# Interface mutations in a nanobody against a luciferase domain-containing protein

## The starting design and its pose

The starting design is a 123-residue nanobody (VHH) that sits against helices and neighbouring loops of a luciferase domain-containing protein from the Terrabacteria group. Nothing here comes from an assay: all structures and effects on binding are computed.

Target sequence, possibly one domain of the protein: MNDTLLEHIEREVLGWQGVTTGDTGRGGLQFSYGRVELGHLHGSSFADLPFPKKVRDELIGQGLASVHPPLPDSGWVRRKMDGPEDAQAVIELFRMNYDRAKARAERRAALEKE

Starting nanobody: QWQLVESGGGLVQAGGSLRLSCTASGFTFSDYSLGWYRQTAGNEREWVAFISTRGTTSYADSVKGRFTISRDNAKNTVYLQMNSLKPEDTAVYYCAALRFLRSGTVLIFRKYWGQGTPVTVSS

Folding the sequences together gives this model.
């Protein structure tokens, strides 16, 4: 994957309301919503994203992502970024986490108004 | 049923330009990302250019700065403007439409291919 696809992913994900970036401390680019990590990129090579374990198992079963080698029993998944299909898959995986984080924040805010 | 039809291919001299078009029907065009791919005989199809539903573009290194992808959702059409063409650009060019469908925690990948339009760049 060249820098053009990496740039594409970054531009898309940063365009979502409330998303910020940071350094992972391991040389990667992290995306967050508030204090919640949505996932991170390891250069132009692959993405790592955290999910609930059941969702992770489903994603791996569908062939959309693979086991995260450093934490193979966790909810983390890995996706290689070799072409535009991979880039779009990575963006969708980020979107799943974004939607979940935003919905949780909105529910929390609604309950505090009660 | 769905359809993707490429046009605009042909024979052109090195240094010249061509504009490819791909017109879609049978699906909601604005929900799909679009891409152009190319293939030479005996080789795997290679990615050339990609444009998201939001209009974000990306390109293979071999065409960056020479090719431009664009879309017109009102016409259900994606374009590839190819400038400064080289003999190495000779291939059959395919458009593709790509979408992930989300049903709860399940993602389903949809990809449609056109039939291809040949481009020959002579020296």
């Amino acid at each position: 994957m060249n820098d053009t696809l990496l740039e594409h992913i970054e531009r898309e994900v940063l365009g979502w309301q409330g998303v910020t970036t940071g350094d992972t401390g391991r040389g990667g680019l992290q995306f967050s919503y508030g204090r919640v990590e949505l996932g991170h990129l390891h250069g132009s090579s692959f993405a790592d994203l955290p999910f609930p374990k059941k969702v992770r198992d489903e994603l791996i079963g569908q062939g959309l992502a693979s086991v995260h080698p450093p934490l193979p029993d966790s909810g983390w998944v890995r996706r290689k970024m070799d072409g535009p299909e991979d880039a779009q898959a990575v963006i969708e995986l980020f979107r799943m986490n974004y939607d979940r984080a935003k919905a949780r924040a909105e529910r929390r805010a609604a309950l505090e108004k009660e | 049923q769905w359809q993707l039809v490429e046009s605009g291919g042909g024979l052109v001299q090195a240094g010249g330009s061509l504009r490819l078009s791909c017109t879609a029907s049978g699906f909601t065009f604005s929900d799909y990302s679009l891409g152009w791919y190319r293939q030479t005989a005996g080789n795997e199809r290679e990615w050339v250019a990609f444009i998201s539903t939001r209009g974000t573009t990306s390109y293979a290194d071999s065409v960056k700065g020479r090719f431009t992808i664009s879309r017109d959702n009102a016409k259900n059409t994606v374009y590839l403007q190819m400038n400064s063409l080289k003999p190495e650009d000779t291939a059959v060019y395919y458009c593709a439409a790509l979408r992930f469908l989300r049903s709860g925690t399940v993602l389903i990948f949809r990809k449609y291919w056109g039939q291809g339009t040949p481009v020959t760049v002579s020296s």

Numbering runs sequentially along each chain and follows no antibody scheme. Target residues are marked as such, and all others are the nanobody's.

CDR2 lies along the target's N-terminal region, including H8 and E12. CDR3 covers the target helix running from E85 to D99, with salt bridges at both ends. CDR1 and the framework add contacts around target P84, E85 and Q88. Each mutant is compared with its parent sequence, the best design up to that point.

## CDR1 and CDR3 along the target helix

The S33N mutant is predicted to bind the target worse. In the parent sequence, S33 of CDR1 hydrogen-bonds to target Q88. Asparagine is also polar but needs more room. The mutant cannot be placed reliably on the target, so the cause remains open.

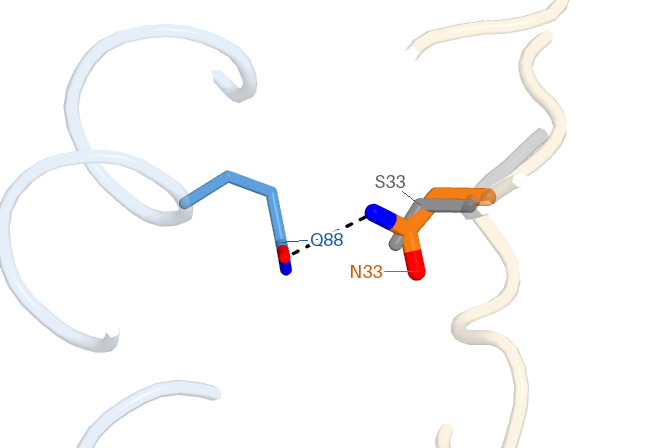
S33N beside target Q88, with the old side chain in gray, the new one in orange and the target in blue. Here and below, any dashes link polar atoms that lie close in one sampled model; a bond that most other predictions lack is treated as absent in the text.

Where F100H is made, predicted affinity slips. F100 of CDR3 rests on target Q88, A89 and E92, a helical patch where a small alanine leaves space for a ring. The mutant's pose is uncertain, but a smaller, more polar ring plausibly covers this patch less well.

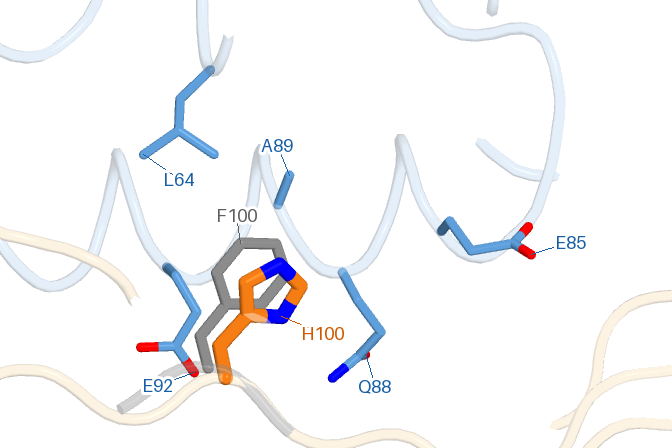
F100H with target L64, E85, Q88, A89 and E92.

In silico, the affinity of R102K declines relative to the parent sequence. R102 of CDR3 lies against target M96 and forms a salt bridge with target D99. Lysine keeps the charge but lacks the flat guanidinium group. Charge alone therefore seems insufficient, although there is no dependable pose to inspect.

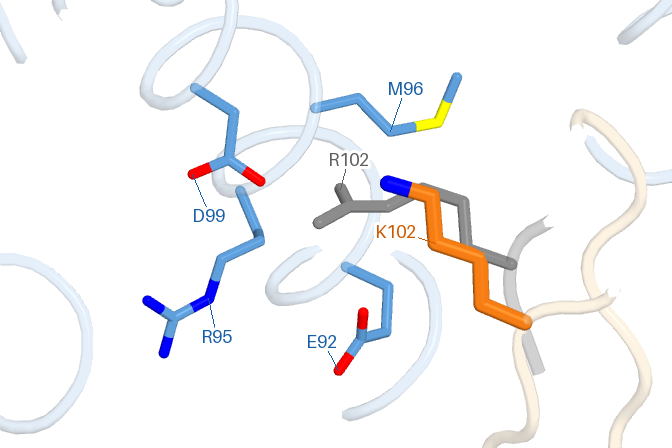
R102K with target E92, R95, M96 and D99.

Modelling F109L suggests that it enhances binding. F109 of CDR3 leans on target E85, which leucine only grazes. Nearby, L98 gains contact with target Q88, while hydrogen bonds from K64 to target T4 and from the L107 backbone to target Q62 disappear. The smaller side chain may let the loop settle differently, but the contacts do not clearly explain the gain. F109L is carried forward.

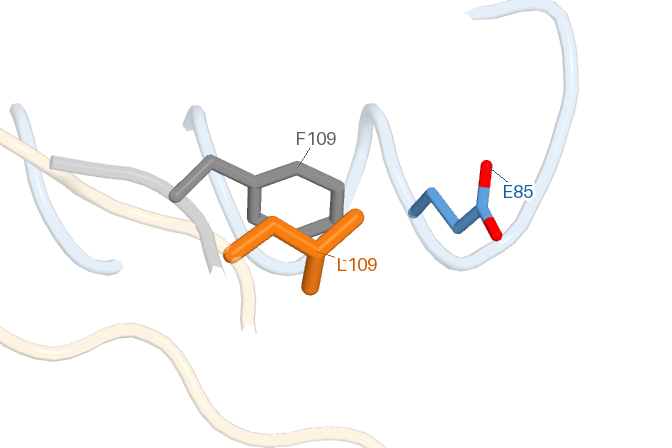
F109L beside target E85.

## The aromatic centre and the adjoining salt bridge

The F100T mutant is expected to bind far worse than the parent sequence. Threonine is short and branched, and probably cannot span target Q88, A89 and E92 as the phenyl ring does. No reliable binding arrangement emerges.

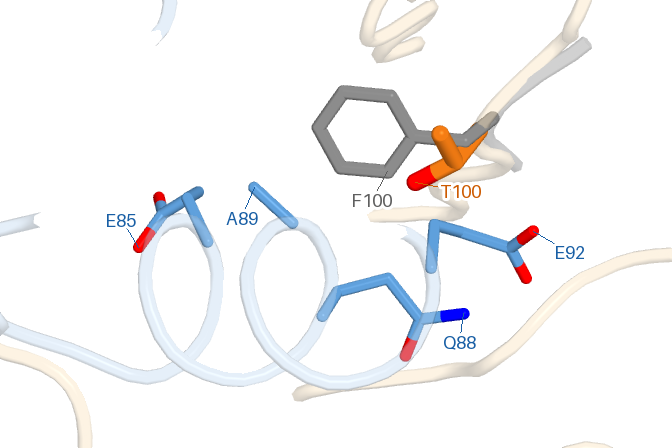
F100T with target E85, Q88, A89 and E92.

With F50M, computed affinity falls sharply. F50 of CDR2 links target H8 with target P84 and Q88, bridging separate stretches of the chain. Methionine still reaches target H8 and P84 but loses Q88. The salt bridge from R54 to target E12 also goes, while V106 picks up target Q62. A rigid ring may brace this junction better than a flexible chain.

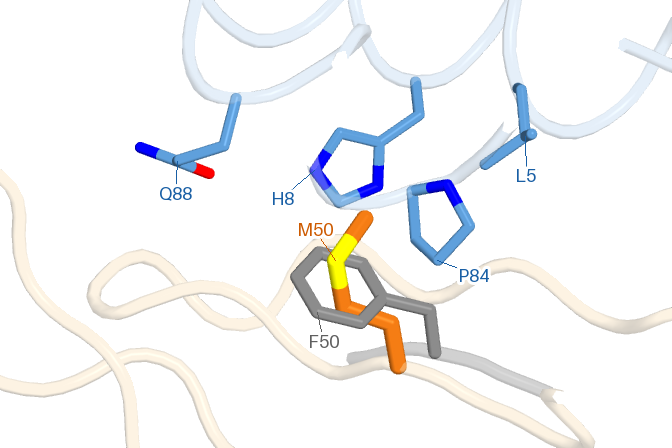
F50M with target L5, H8, P84 and Q88.

In silico, F100L drops far below the parent sequence in affinity, and its pose is unresolved. Leucine is nonpolar like phenylalanine, so hydrophobicity alone seems inadequate at target Q88, A89 and E92. The flat shape of the ring probably matters.

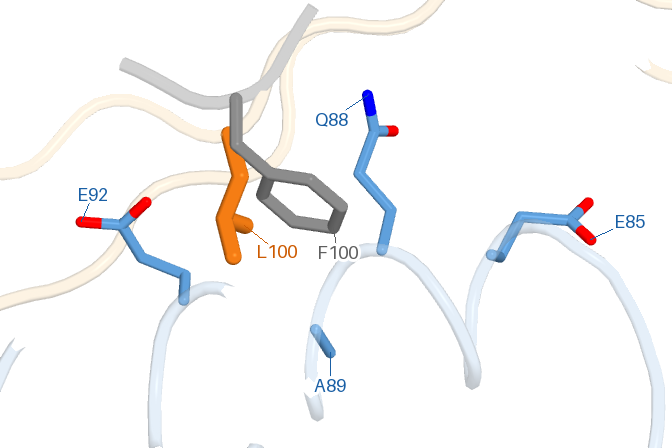
F100L with target E85, Q88, A89 and E92.

When F100H is modelled on the F109L background, it again appears to impair binding. Here histidine retains the contacts with target Q88, A89 and E92. L109 comes against target E85, and L98 leaves target Q88. The penalty is milder than for threonine or leucine, consistent with a site that prefers a ring, and a nonpolar one most of all.

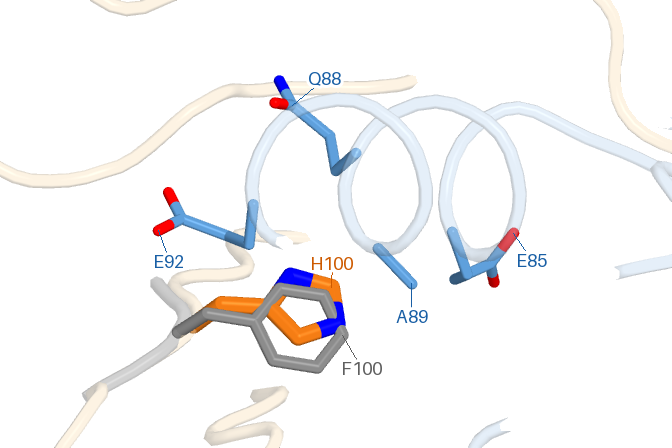
F100H with target E85, Q88, A89 and E92.

The F100Q mutant is predicted to bind much worse. Glutamine offers length and hydrogen-bonding groups but no aromatic face to lay over target Q88, A89 and E92. Its placement is uncertain, though the result fits the same preference for a ring.

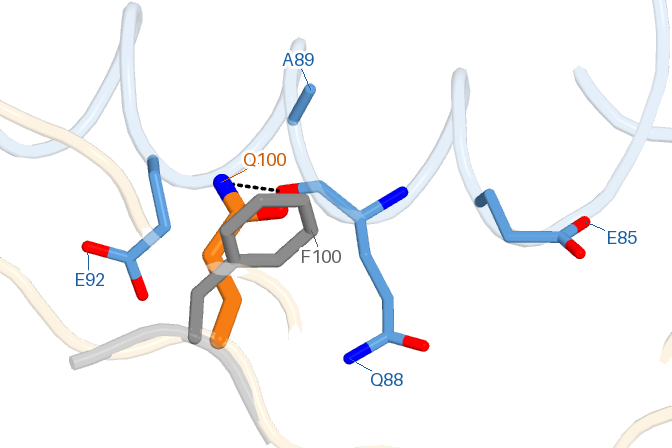
F100Q with target E85, Q88, A89 and E92.

Where R102K is added to F109L, predicted affinity slips as before. Lysine preserves the salt bridge to target D99 but gives up arginine's contact with target M96. L107 also loses that methionine, which T105 now touches. Arginine thus appears to contribute packing as well as charge.

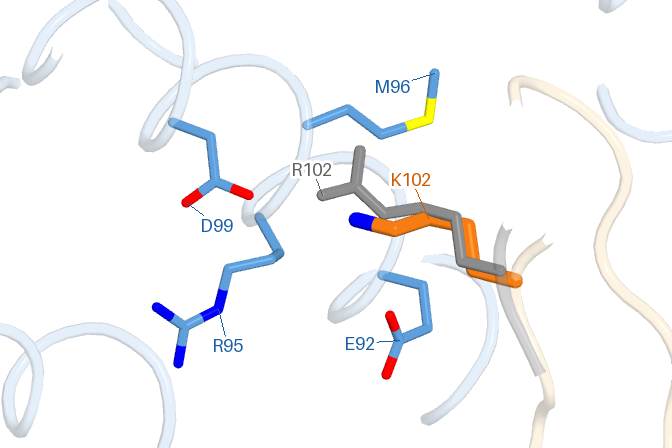
R102K with target E92, R95, M96 and D99.

## CDR2 and the target's N-terminal region

The computed affinity of T56R declines relative to the parent sequence. T56 sits against target H8 and R11 and hydrogen-bonds to target E12. Arginine keeps only target R11, bringing positive charges together. S52 and R54 lose hydrogen bonds to target E12, and S58 leaves target H8. Repulsion and these losses probably outweigh the gains, which include a backbone hydrogen bond between T57 and target D3.

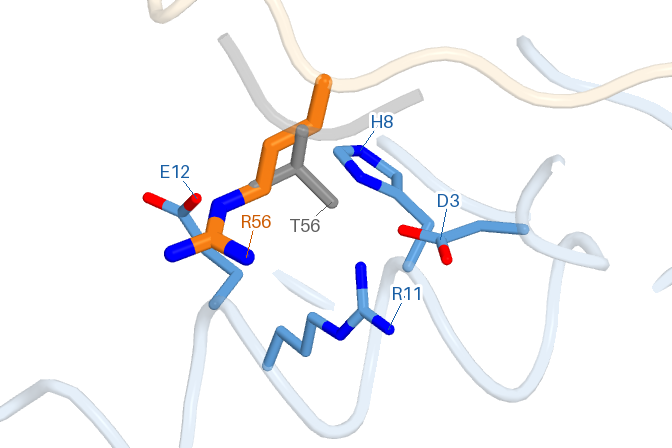
T56R with target D3, H8, R11 and E12.

As modelled, S52L appears to weaken binding. Leucine exchanges serine's hydrogen bond to target E12 for contact with target H8. Meanwhile F50 loses that histidine, W47 loses target L5, and R54 loses its bond to the backbone of target E12. A bulky nonpolar group may fit poorly among these polar neighbours.

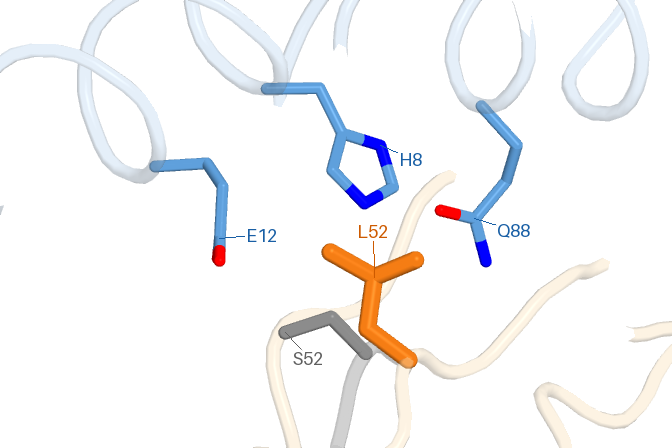
S52L with target H8, E12 and Q88.

The S58F mutant is predicted to bind the target better. Serine touches target D3 and H8, and phenylalanine extends this to target L5 and P84, nonpolar surfaces suited to a ring. The surrounding contacts reorganize: W47 leaves target L5, F50 leaves target H8, and S52 loses its bond to target E12. T57 gains a hydrogen bond to the backbone of target M1, and R102 pairs with target E92 while nearing the positive target R95. Broader hydrophobic packing is a plausible source of the gain. S58F joins F109L in the parent sequence.

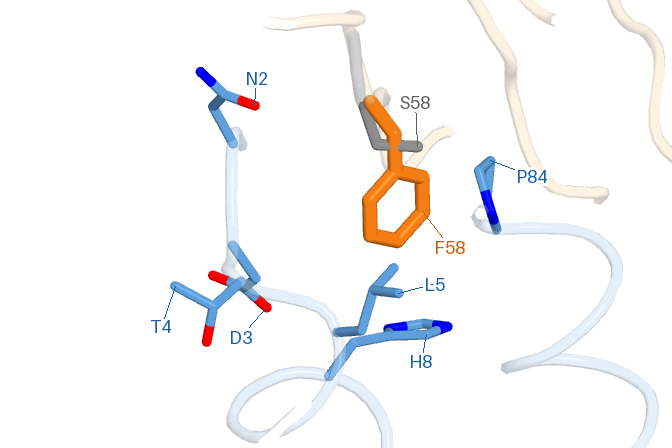
S58F, with the old binder laid onto the new pose, beside target N2, D3, T4, L5, H8 and P84.

## Polar positions facing target E85, Q88 and H8

With K111Y, predicted affinity drops steeply. K111 of CDR3 forms a salt bridge with target E85, whereas the uncharged tyrosine scarcely meets it. W47 also loses target G83, and R102 switches from target E92 to D99. Loss of the charge pair at position 111 is the likeliest cause.

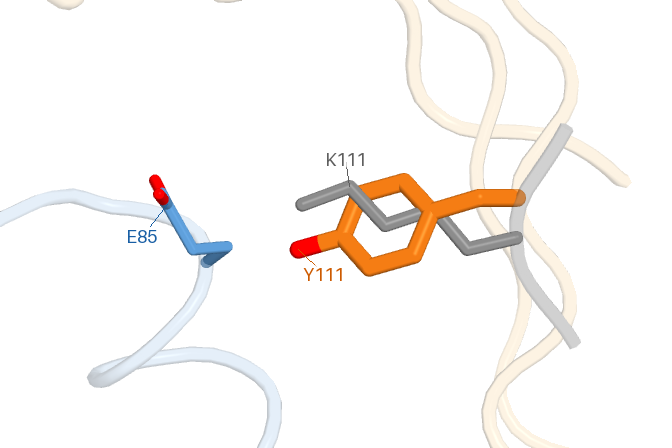
K111Y beside target E85.

In silico, S33R has lower affinity than the parent sequence. Arginine keeps the hydrogen bond to target Q88 and adds packing there. However, T57 loses its bond to target M1, and R102 trades target E92 for D99. Accommodating the long, charged side chain may cost more than the added contact returns.

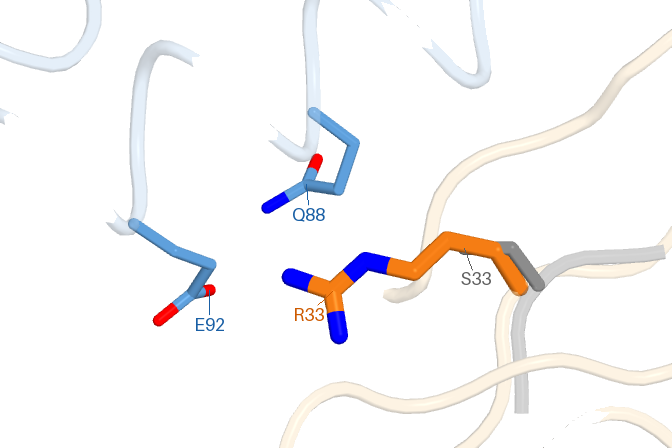
S33R with target Q88 and E92.

Modelling K111S indicates greatly impaired binding. Serine makes no lasting target contact, so the salt bridge to target E85 is gone. W47 again loses target G83, while T105 gains a hydrogen bond to target E58. Large and small neutral replacements both fare badly, which points to lysine's charge as the important feature.

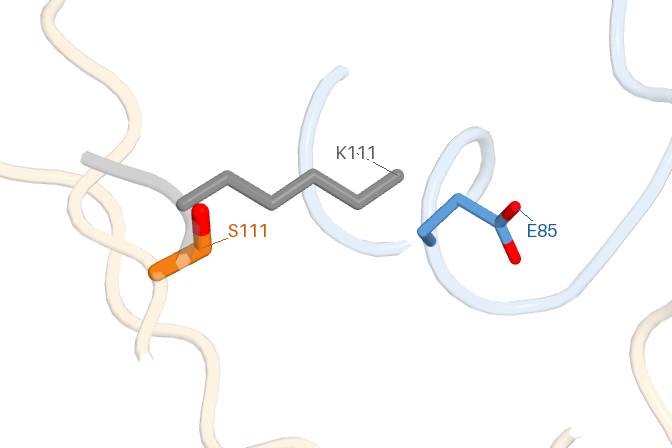
K111S beside target E85.

The S33N mutant, now carrying F109L and S58F, is expected to bind about as well as its parent sequence. Asparagine only brushes target Q88, where serine forms a hydrogen bond. T105 gains a bond to target E58, and T57 loses its bond to target M1. The mutation is not retained, but the contrast with its cost in the starting design suggests that tolerance depends on background.

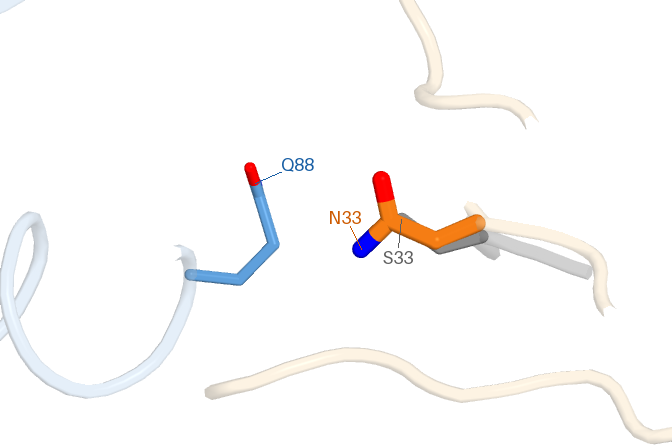
S33N beside target Q88.

Where S52N is made, predicted affinity climbs. In this parent sequence, S52 of CDR2 no longer has a stable target contact, and asparagine makes only a glancing one with target H8. T56 loses that histidine, while the distant R102 regains its salt bridge to target D99. The local contacts do not explain the improvement, which may be indirect. S52N is retained.

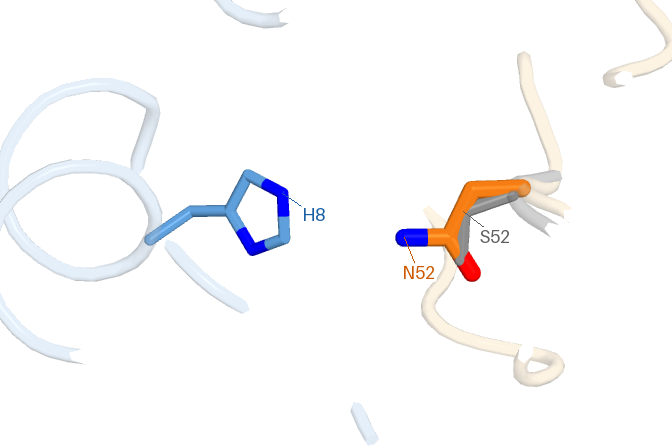
S52N beside target H8.

## The complete interface

The best design of the series carries S52N, S58F and F109L. It is predicted to bind far better than the starting design, and its interface is modelled with confidence.

Final nanobody: QWQLVESGGGLVQAGGSLRLSCTASGFTFSDYSLGWYRQTAGNEREWVAFINTRGTTFYADSVKGRFTISRDNAKNTVYLQMNSLKPEDTAVYYCAALRFLRSGTVLILRKYWGQGTPVTVSS

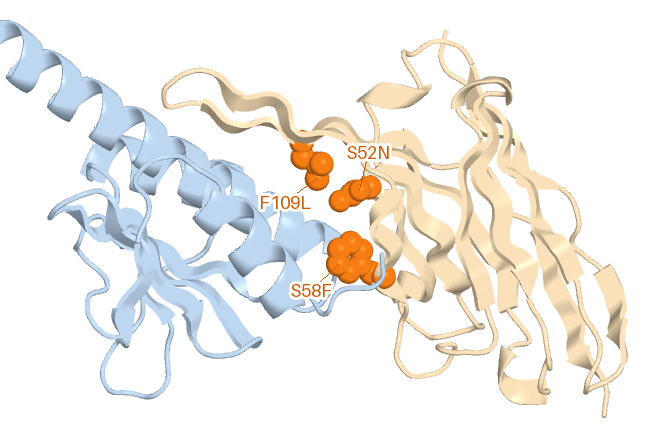
The final complex, with the target in pale blue, the nanobody in pale orange and the side chains that differ from the start as orange spheres.

The predictions favor an aromatic centre supported by salt bridges. Phenylalanine is preferred at position 100 over target Q88, A89 and E92, at position 50 against target P84, and at position 58 across target L5, H8 and P84. Lysine at 111 pairs with target E85, and arginine at 102 reaches target E92 and D99 while resting on target M96. W47, R54, L98, T105 and L107 also contribute contacts, although their preferences are untested.

Modestly sized side chains do best at the remaining positions examined: asparagine at 52 when F58 is present, serine at 33, threonine at 56 and leucine at 109. The predictions argue against removing the rings at 50 or 100, neutralizing 111, exchanging arginine for lysine at 102, or placing leucine at 52. They also disfavor arginine at 33, and at 56, where it meets the like charge of target R11.